The binder covers a patch of prephenate dehydratase from Candidatus Bipolaricaulota where short stretches of helix meet strand ends and loops. It is a 65-residue minibinder that approaches this surface with its second and third helices and its C-terminal tail.

Target sequence: MIKVAFQGELGAYGEEALHLHFGENCEPVPCVTFRDVFEAVKRKAVDYAVIPVENSIAGPVKEPQQLLQEYQPKIEGEIQLRVSHCLLGYPGSSLQTIKKVISHPQALAQSKKFLDQLGVENEPFYDTAGAAKWISEHKCTEVAAIASKKAAERYGLAILTESIESDSSNKTRFIIIR

Starting binder: MDEDRLLTEEEAREELREYLREEYDYENNPEKYEFFILLFIKENPSGEYTLAEAIEFFEEHEGRI

Every structure and outcome here is computed rather than measured, with the effect of each change judged from how a predictive model rates the interface. All edits are to the binder, and each variant is compared with the template, the best design so far.

What happens on changing tyrosine 19 to tryptophan, phenylalanine 36 to tyrosine and histidine 61 to tyrosine? Tyr19 has no steady contact, Phe36 rests on target His104 and Pro105, and His61 touches target Tyr126 while its backbone hydrogen-bonds to target His104.

Prediction: The variant comes out behind. It has no reliable placement on the target, so contacts cannot explain the loss.

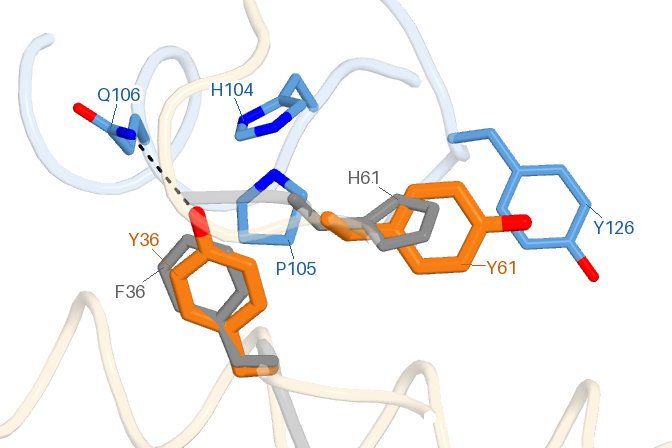
Phenylalanine 36 to tyrosine and histidine 61 to tyrosine near target His104, Pro105 and Tyr126, with old side chains gray, new ones orange and target residues blue. Only one of the repeated predictions is pictured each time, with dashes for its possible hydrogen bonds; some don't hold up in repeat predictions, and the text doesn't count them.

How does the binder take leucine 39 to isoleucine, glutamate 60 to tyrosine and glutamate 62 to tryptophan? Leu39 lies against target Pro105, Pro124 and Phe125. Glu60 grazes target Thr33 and Glu63, and Glu62 hydrogen-bonds to the backbone of target Lys62.

Prediction: These edits are predicted to destabilize the complex greatly, leaving its arrangement uncertain. Two new aromatic rings may crowd the third helix's contact surface.

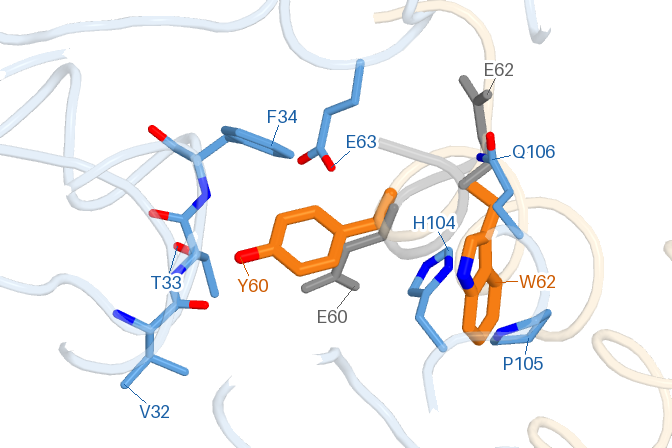
Glutamate 62 to tryptophan and glutamate 60 to tyrosine, overlaid on the template's pose near target Thr33, Glu63 and His104.

What follows from glutamate 31 to aspartate, phenylalanine 35 to alanine and glutamate 62 to glutamine? Glu31 leans on target Lys112, Phe35 spans target Pro105, Leu108, Asn122 and Pro124, and Glu62 bonds to the backbone of target Lys62.

Prediction: The variant comes out far ahead and becomes the template. Asp31 only brushes target Lys112, Ala35 keeps both prolines, and the backbone of Gln62 hydrogen-bonds to target Gln106. Binder Leu39 gains target Tyr126, and binder Arg64 gains packing on target Phe34 and His104, though it loses a hydrogen bond to the latter. A small residue at 35 may let the helix seat better, and neutral Gln62 removes a negative charge near target Glu63, but neither effect is isolated.

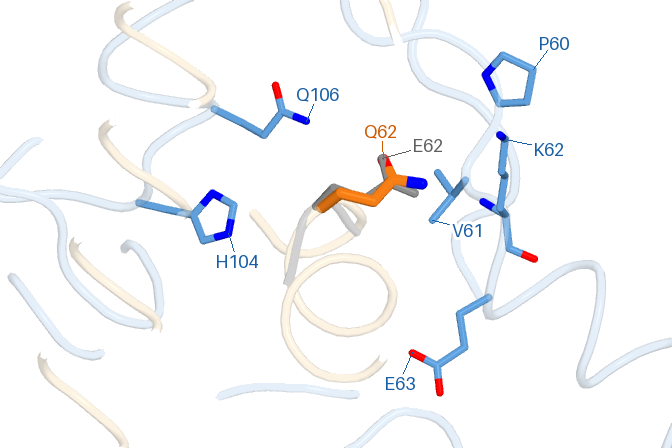
Glutamate 62 to glutamine beside target Lys62, Glu63, His104 and Gln106.

What about tyrosine 24 to methionine, glutamate 59 to lysine and arginine 64 to glutamate? Tyr24 rests on target Lys62, and Glu59 skims target Lys62 and Glu63. Arg64 lies along target Gln7, Phe34 and His104 and hydrogen-bonds to the backbone of target Val32.

Prediction: This variant is far inferior by the score. Met24 and Lys59 hardly reach the target. Glu64 moves to target Tyr13 and Pro52, forming hydrogen bonds with target Tyr13, Gly14 and Thr172. These new bonds apparently do not make up for what is lost, perhaps chiefly the arginine's long reach.

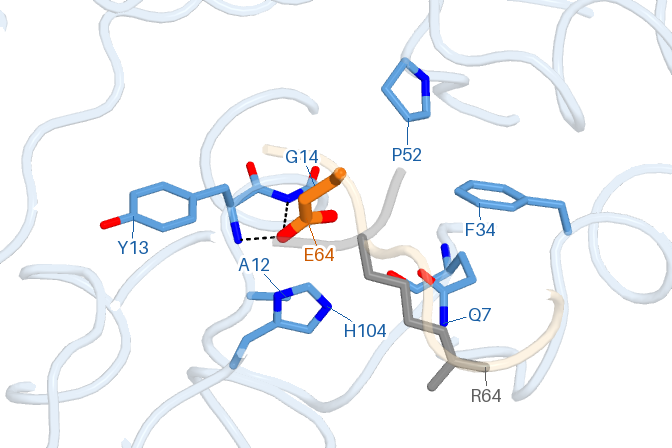
Arginine 64 to glutamate among target Gln7, Tyr13, Gly14, Phe34 and Pro52.

What is the effect of alanine 35 to leucine, leucine 38 to isoleucine and lysine 42 to leucine? Ala35 touches target Pro105 and Pro124, and Leu38 also meets that second proline. Lys42 forms a salt bridge with target Glu123 and a hydrogen bond to the backbone of target Pro124.

Prediction: The set is predicted to be strongly deleterious, and the binder docks differently. Leu35 now meets target Gln72, Ile38 target Ile75, Glu78 and Ile175, and Leu42 target Val53, Glu54 and Gln65. Leucine can make neither of the lysine's polar bonds, which may help fix the original position.

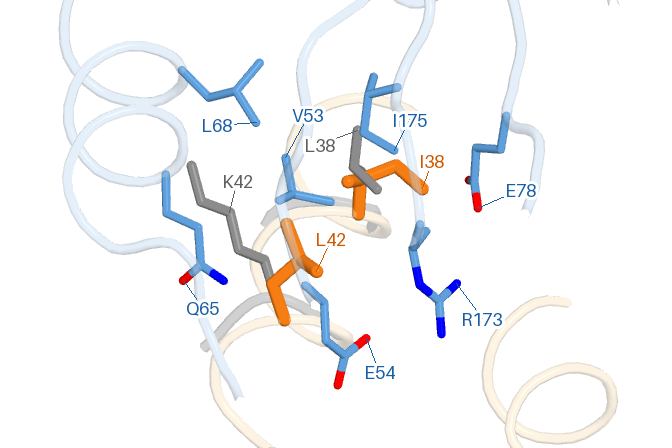
Lysine 42 to leucine and leucine 38 to isoleucine near target Val53, Glu54, Glu78 and Ile175, with the old binder overlaid on the new pose.

Where do leucine 39 to isoleucine, lysine 42 to proline and glutamate 60 to isoleucine lead? Leu39 covers target Pro105, Pro124, Phe125 and Tyr126, and Lys42 pairs with target Glu123. Glu60 touches target Thr33 and hydrogen-bonds with target Phe34 and Glu63, despite sharing the latter's charge.

Prediction: The variant falls far behind, with no dependable docking. Proline removes the salt bridge and tends to break helices, making it a plausible cause.

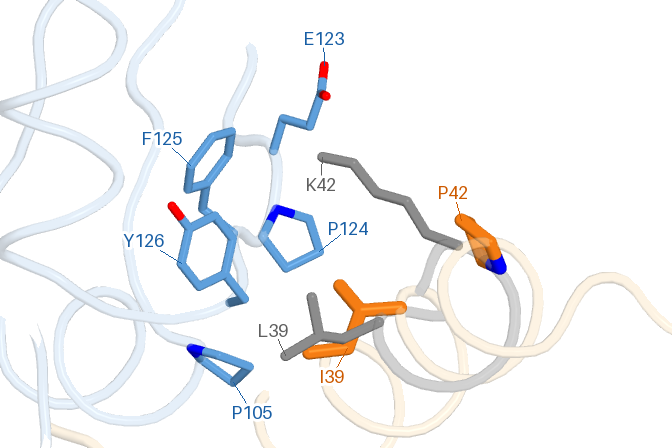
Leucine 39 to isoleucine and lysine 42 to proline by target Pro105, Glu123, Pro124 and Phe125.

How do tyrosine 24 to tryptophan, glutamate 60 to valine and arginine 64 to valine fare? Tyr24 contacts target Lys62, Glu60 target Thr33, Phe34 and Glu63, and Arg64 target Gln7, Val32, Phe34 and His104.

Prediction: Together they are predicted to destabilize the complex. Trp24 keeps target Lys62, but Val60 only grazes target Glu63, and Val64 sits on target His104 and Asp127. The short valines cannot hydrogen-bond through their side chains, which probably outweighs any relief of charge repulsion.

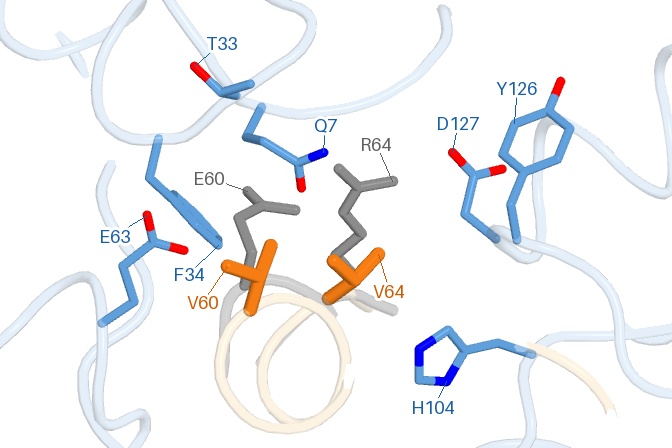
Arginine 64 to valine and glutamate 60 to valine near target Thr33, Phe34, Glu63, His104 and Asp127.

What comes of lysine 32 to leucine, glutamate 59 to aspartate and arginine 64 to glutamine? Lys32 touches target Ala109, Glu59 lies at the fringe by target Lys62 and Glu63, and Arg64 reaches past target Gln7 and Phe34 to the backbone of target Val32.

Prediction: By the score, the variant is inferior. Leu32 spreads over target Pro105, Gln106 and Ala109, while Asp59 stays peripheral. Gln64 keeps target Gln7 and Phe34 but loses the bond to target Val32, and binder Phe36 and Gln62 let go of target Gln106. Losing the arginine may mask any benefit from the leucine.

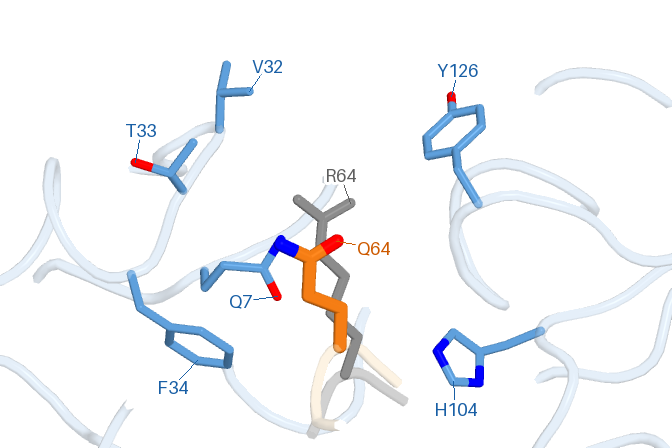
Arginine 64 to glutamine beside target Gln7, Val32, Phe34 and His104.

What if the edits are alanine 35 to phenylalanine, glutamate 60 to serine and histidine 61 to phenylalanine? Ala35 sits on target Pro105 and Pro124, Glu60 bonds to target Phe34 and Glu63, and the backbone of His61 bonds to target His104.

Prediction: The variant comes out far behind and finds no convincing placement. Restoring the ring at 35 may undo the earlier gain, though the third-helix edits could matter as much.

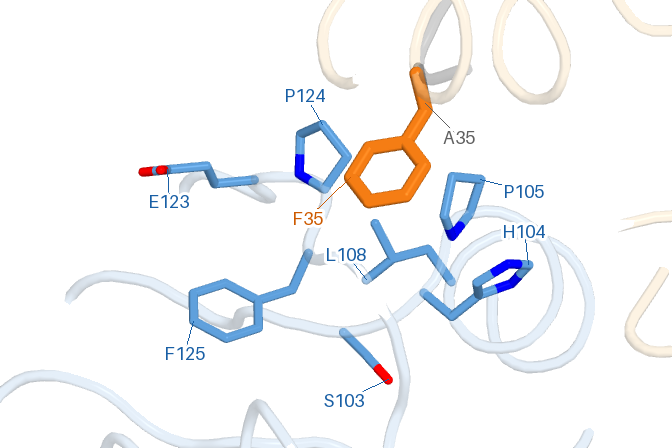
Alanine 35 to phenylalanine, overlaid on the template's pose near target Pro105, Leu108 and Pro124.

How does the complex respond to glutamate 23 to arginine, glutamine 62 to arginine and arginine 64 to leucine? Glu23 brushes target Lys62, the backbone of Gln62 bonds to target Gln106, and Arg64 extends to target Gln7, Val32, Phe34 and His104.

Prediction: The edits are predicted to be highly deleterious, and no trustworthy pose emerges. Both new arginines could bring positive charge near target Lys62, while leucine lacks the polar tip of Arg64.

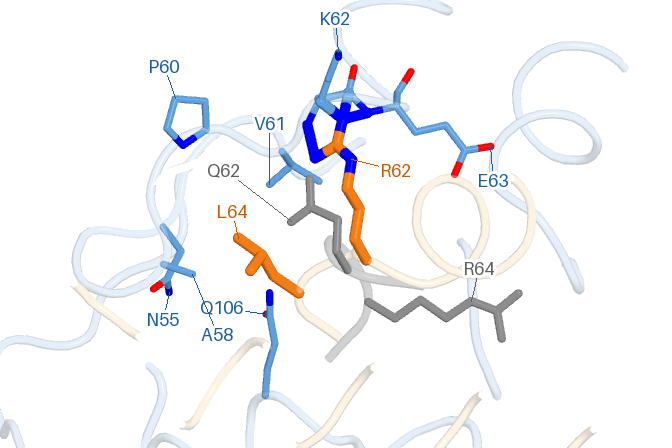
Arginine 64 to leucine and glutamine 62 to arginine near target Lys62, Glu63 and Gln106.

What do alanine 35 to glycine, leucine 38 to isoleucine and leucine 39 to isoleucine do? All three original residues touch target Pro124. Ala35 and Leu39 also meet target Pro105, and Leu39 continues to target Phe125 and Tyr126.

Prediction: The template stays ahead of this variant. Gly35 scarcely touches the prolines, Ile38 keeps its contact, and Ile39 loses target Tyr126. Glycine removes a useful methyl group, and both glycine and isoleucine suit helices less well than the residues they replace, so packing and helix stability may both suffer.

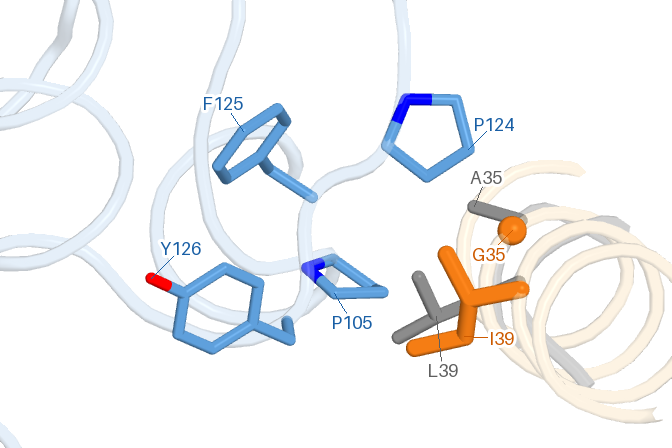
Leucine 39 to isoleucine and alanine 35 to glycine against target Pro105, Pro124, Phe125 and Tyr126.

What results from tyrosine 24 to proline, alanine 35 to glutamate and isoleucine 65 to phenylalanine? Tyr24 meets target Lys62, and Ala35 meets target Pro105 and Pro124. Ile65 rests on target Tyr13 and His85, its backbone bonded to target Thr128.

Prediction: Marked destabilization is predicted, with the binder's position unresolved. A charged side chain against two nonpolar proline rings is one likely cost.

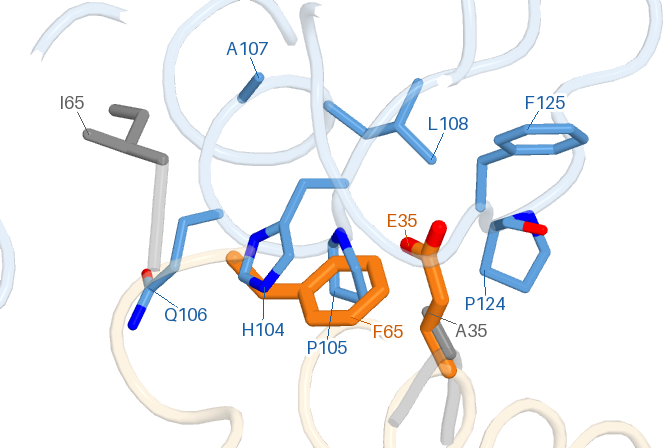
Isoleucine 65 to phenylalanine and alanine 35 to glutamate, overlaid on the template's pose near target Pro105, Gln106, Ala107 and Pro124.

How about tyrosine 24 to glutamate, phenylalanine 36 to methionine and leucine 38 to alanine? Tyr24 lies on target Lys62, Phe36 on target His104, Pro105 and Gln106, and Leu38 on target Pro124.

Prediction: The score places this variant far below the template, and its docking is uncertain. Removing a ring and trimming a leucine probably thins the second helix's nonpolar face.

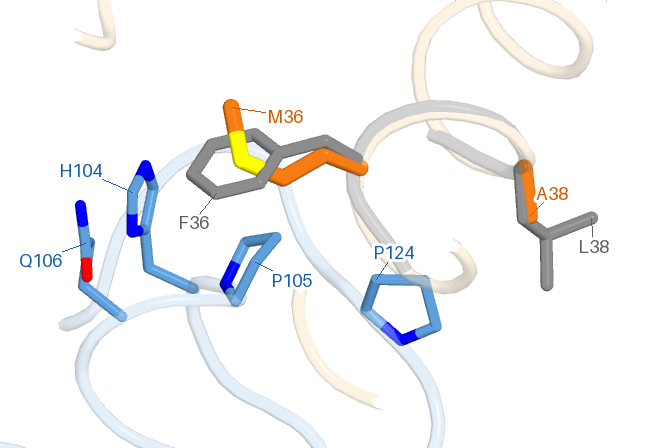
Phenylalanine 36 to methionine and leucine 38 to alanine, overlaid on the template's pose by target His104, Pro105 and Pro124.

What changes with lysine 32 to leucine, phenylalanine 36 to valine and leucine 38 to tyrosine? Lys32 contacts target Ala109, Phe36 covers target His104, Pro105 and Gln106, and Leu38 touches target Pro124.

Prediction: This combination is predicted to be very deleterious. Leu32 again adds target Pro105 and Gln106, and Tyr38 adds target Glu123, but Val36 retains only target Pro105. Binder Leu39 also slips off target Tyr126. Valine seems too short to stand in for the ring, though the bulk of Tyr38 may contribute.

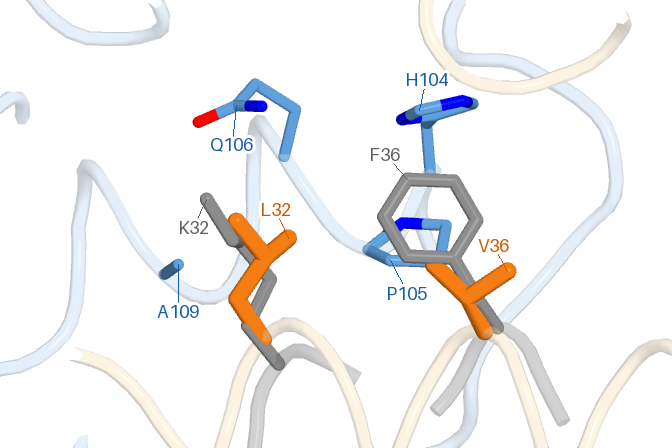
Lysine 32 to leucine and phenylalanine 36 to valine beside target His104, Pro105, Gln106 and Ala109.

What is expected of tyrosine 24 to leucine, lysine 42 to leucine and arginine 64 to glutamine? Tyr24 touches target Lys62, Lys42 bonds to target Glu123 and Pro124, and Arg64 bonds to the backbone of target Val32.

Prediction: The variant lands far behind, in a different pose. Leu24 has no lasting contact, Leu42 meets target Val53, Glu54 and Gln65, and Gln64 moves to target Gln72, Pro73 and Ile75. Both variants carrying Leu42 relocate, which supports an anchoring role for the lysine.

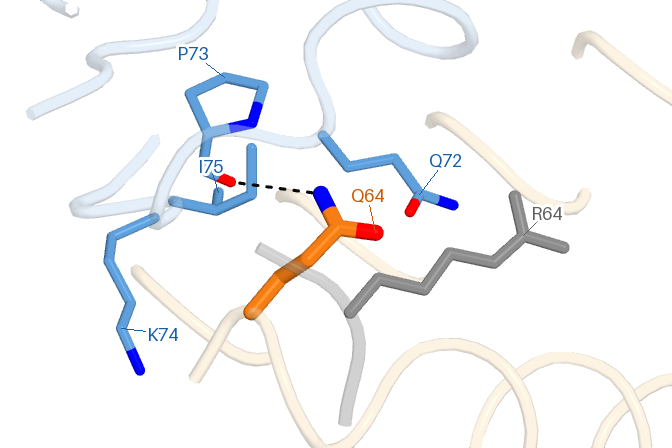
Arginine 64 to glutamine near target Gln72, Pro73 and Ile75, with the old binder overlaid on the new pose.

What happens with tyrosine 24 to glutamine, lysine 32 to leucine and phenylalanine 36 to tyrosine? Tyr24 rests on target Lys62, Lys32 on target Ala109, and Phe36 on target His104, Pro105 and Gln106.

Prediction: This variant is superior by the score and becomes the template. Gln24 makes no steady contact, Leu32 covers target Pro105, Gln106 and Ala109, and Tyr36 keeps a ring on target His104 and Pro105. Binder Ile65 gains target Gln106 as binder Gln62 loses its bond there. Broader nonpolar packing at 32 may pay off when an aromatic 36 and Arg64 remain. Leu32 and Tyr36 each also appear in losing variants, so neither earns the credit alone.

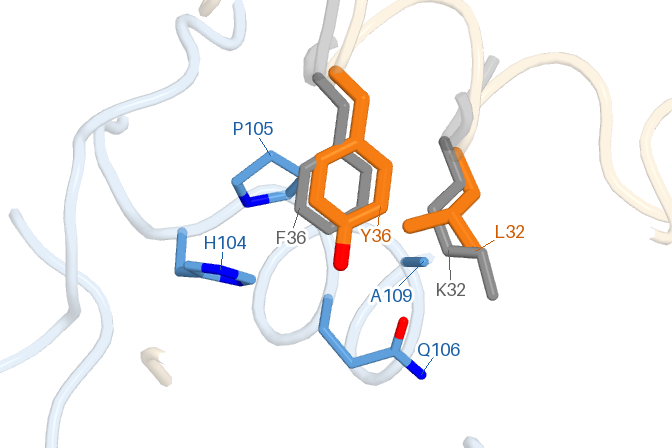
Phenylalanine 36 to tyrosine and lysine 32 to leucine against target His104, Pro105, Gln106 and Ala109.

How do alanine 35 to arginine, leucine 38 to arginine and glutamine 62 to methionine compare? Ala35 sits on target Pro105, Leu38 on target Pro124, and Gln62 lightly touches target Lys62 and His104.

Prediction: They are predicted to destabilize the complex severely, leaving no credible pose. Long, charged arginines are probably a poor match for the proline surface.

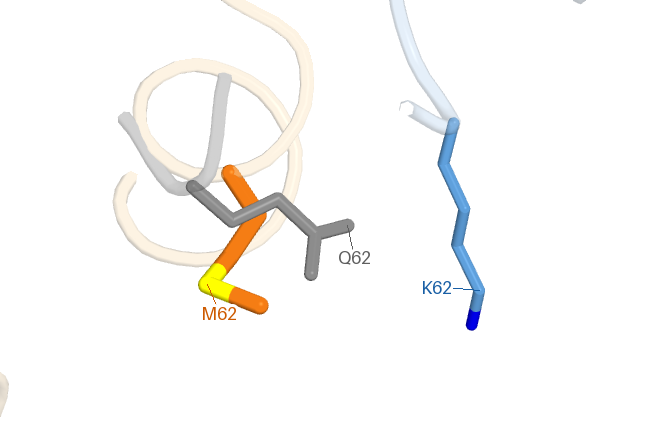
Glutamine 62 to methionine, overlaid on the template's pose beside target Lys62.

The best design overall carries Gln24, Asp31, Leu32, Ala35, Tyr36 and Gln62. It comes out far ahead of the start in the prediction, with a confidently modelled interface.

Final binder: MDEDRLLTEEEAREELREYLREEQDYENNPDLYEAYILLFIKENPSGEYTLAEAIEFFEEHQGRI

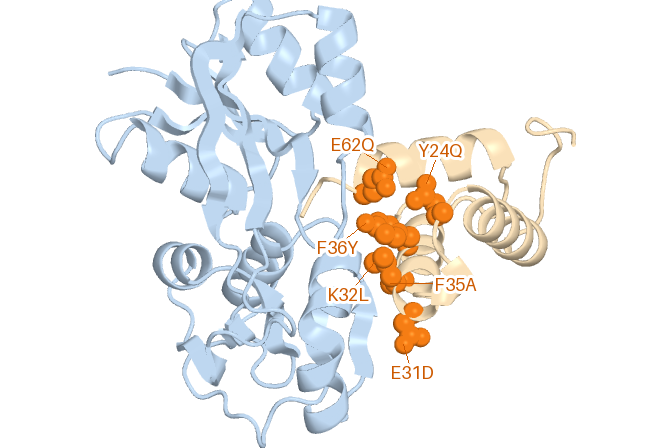
The whole final complex, with the target pale blue, the binder pale orange and side chains that differ from the start as orange spheres.

The predictions favor a largely nonpolar helix face over target Pro105 and Pro124, with leucines at binder positions 32, 38 and 39, a small alanine at 35 and an aromatic ring at 36. Salt bridges flank this face, joining binder Asp31 to target Lys112 and binder Lys42 to target Glu123. Toward the tail, they favor keeping Arg64 against target Gln7, along with backbone hydrogen bonds from binder His61 and Arg64 to target His104 and from binder Ile65 to target Thr128. The contact at binder position 24 appears dispensable.

They disfavor bulk, charge or glycine at 35, nonaromatic residues at 36, isoleucine at 39, and replacing Leu38, Lys42, Glu60 or Arg64. Because the edits always come in groups, each preference remains an inference.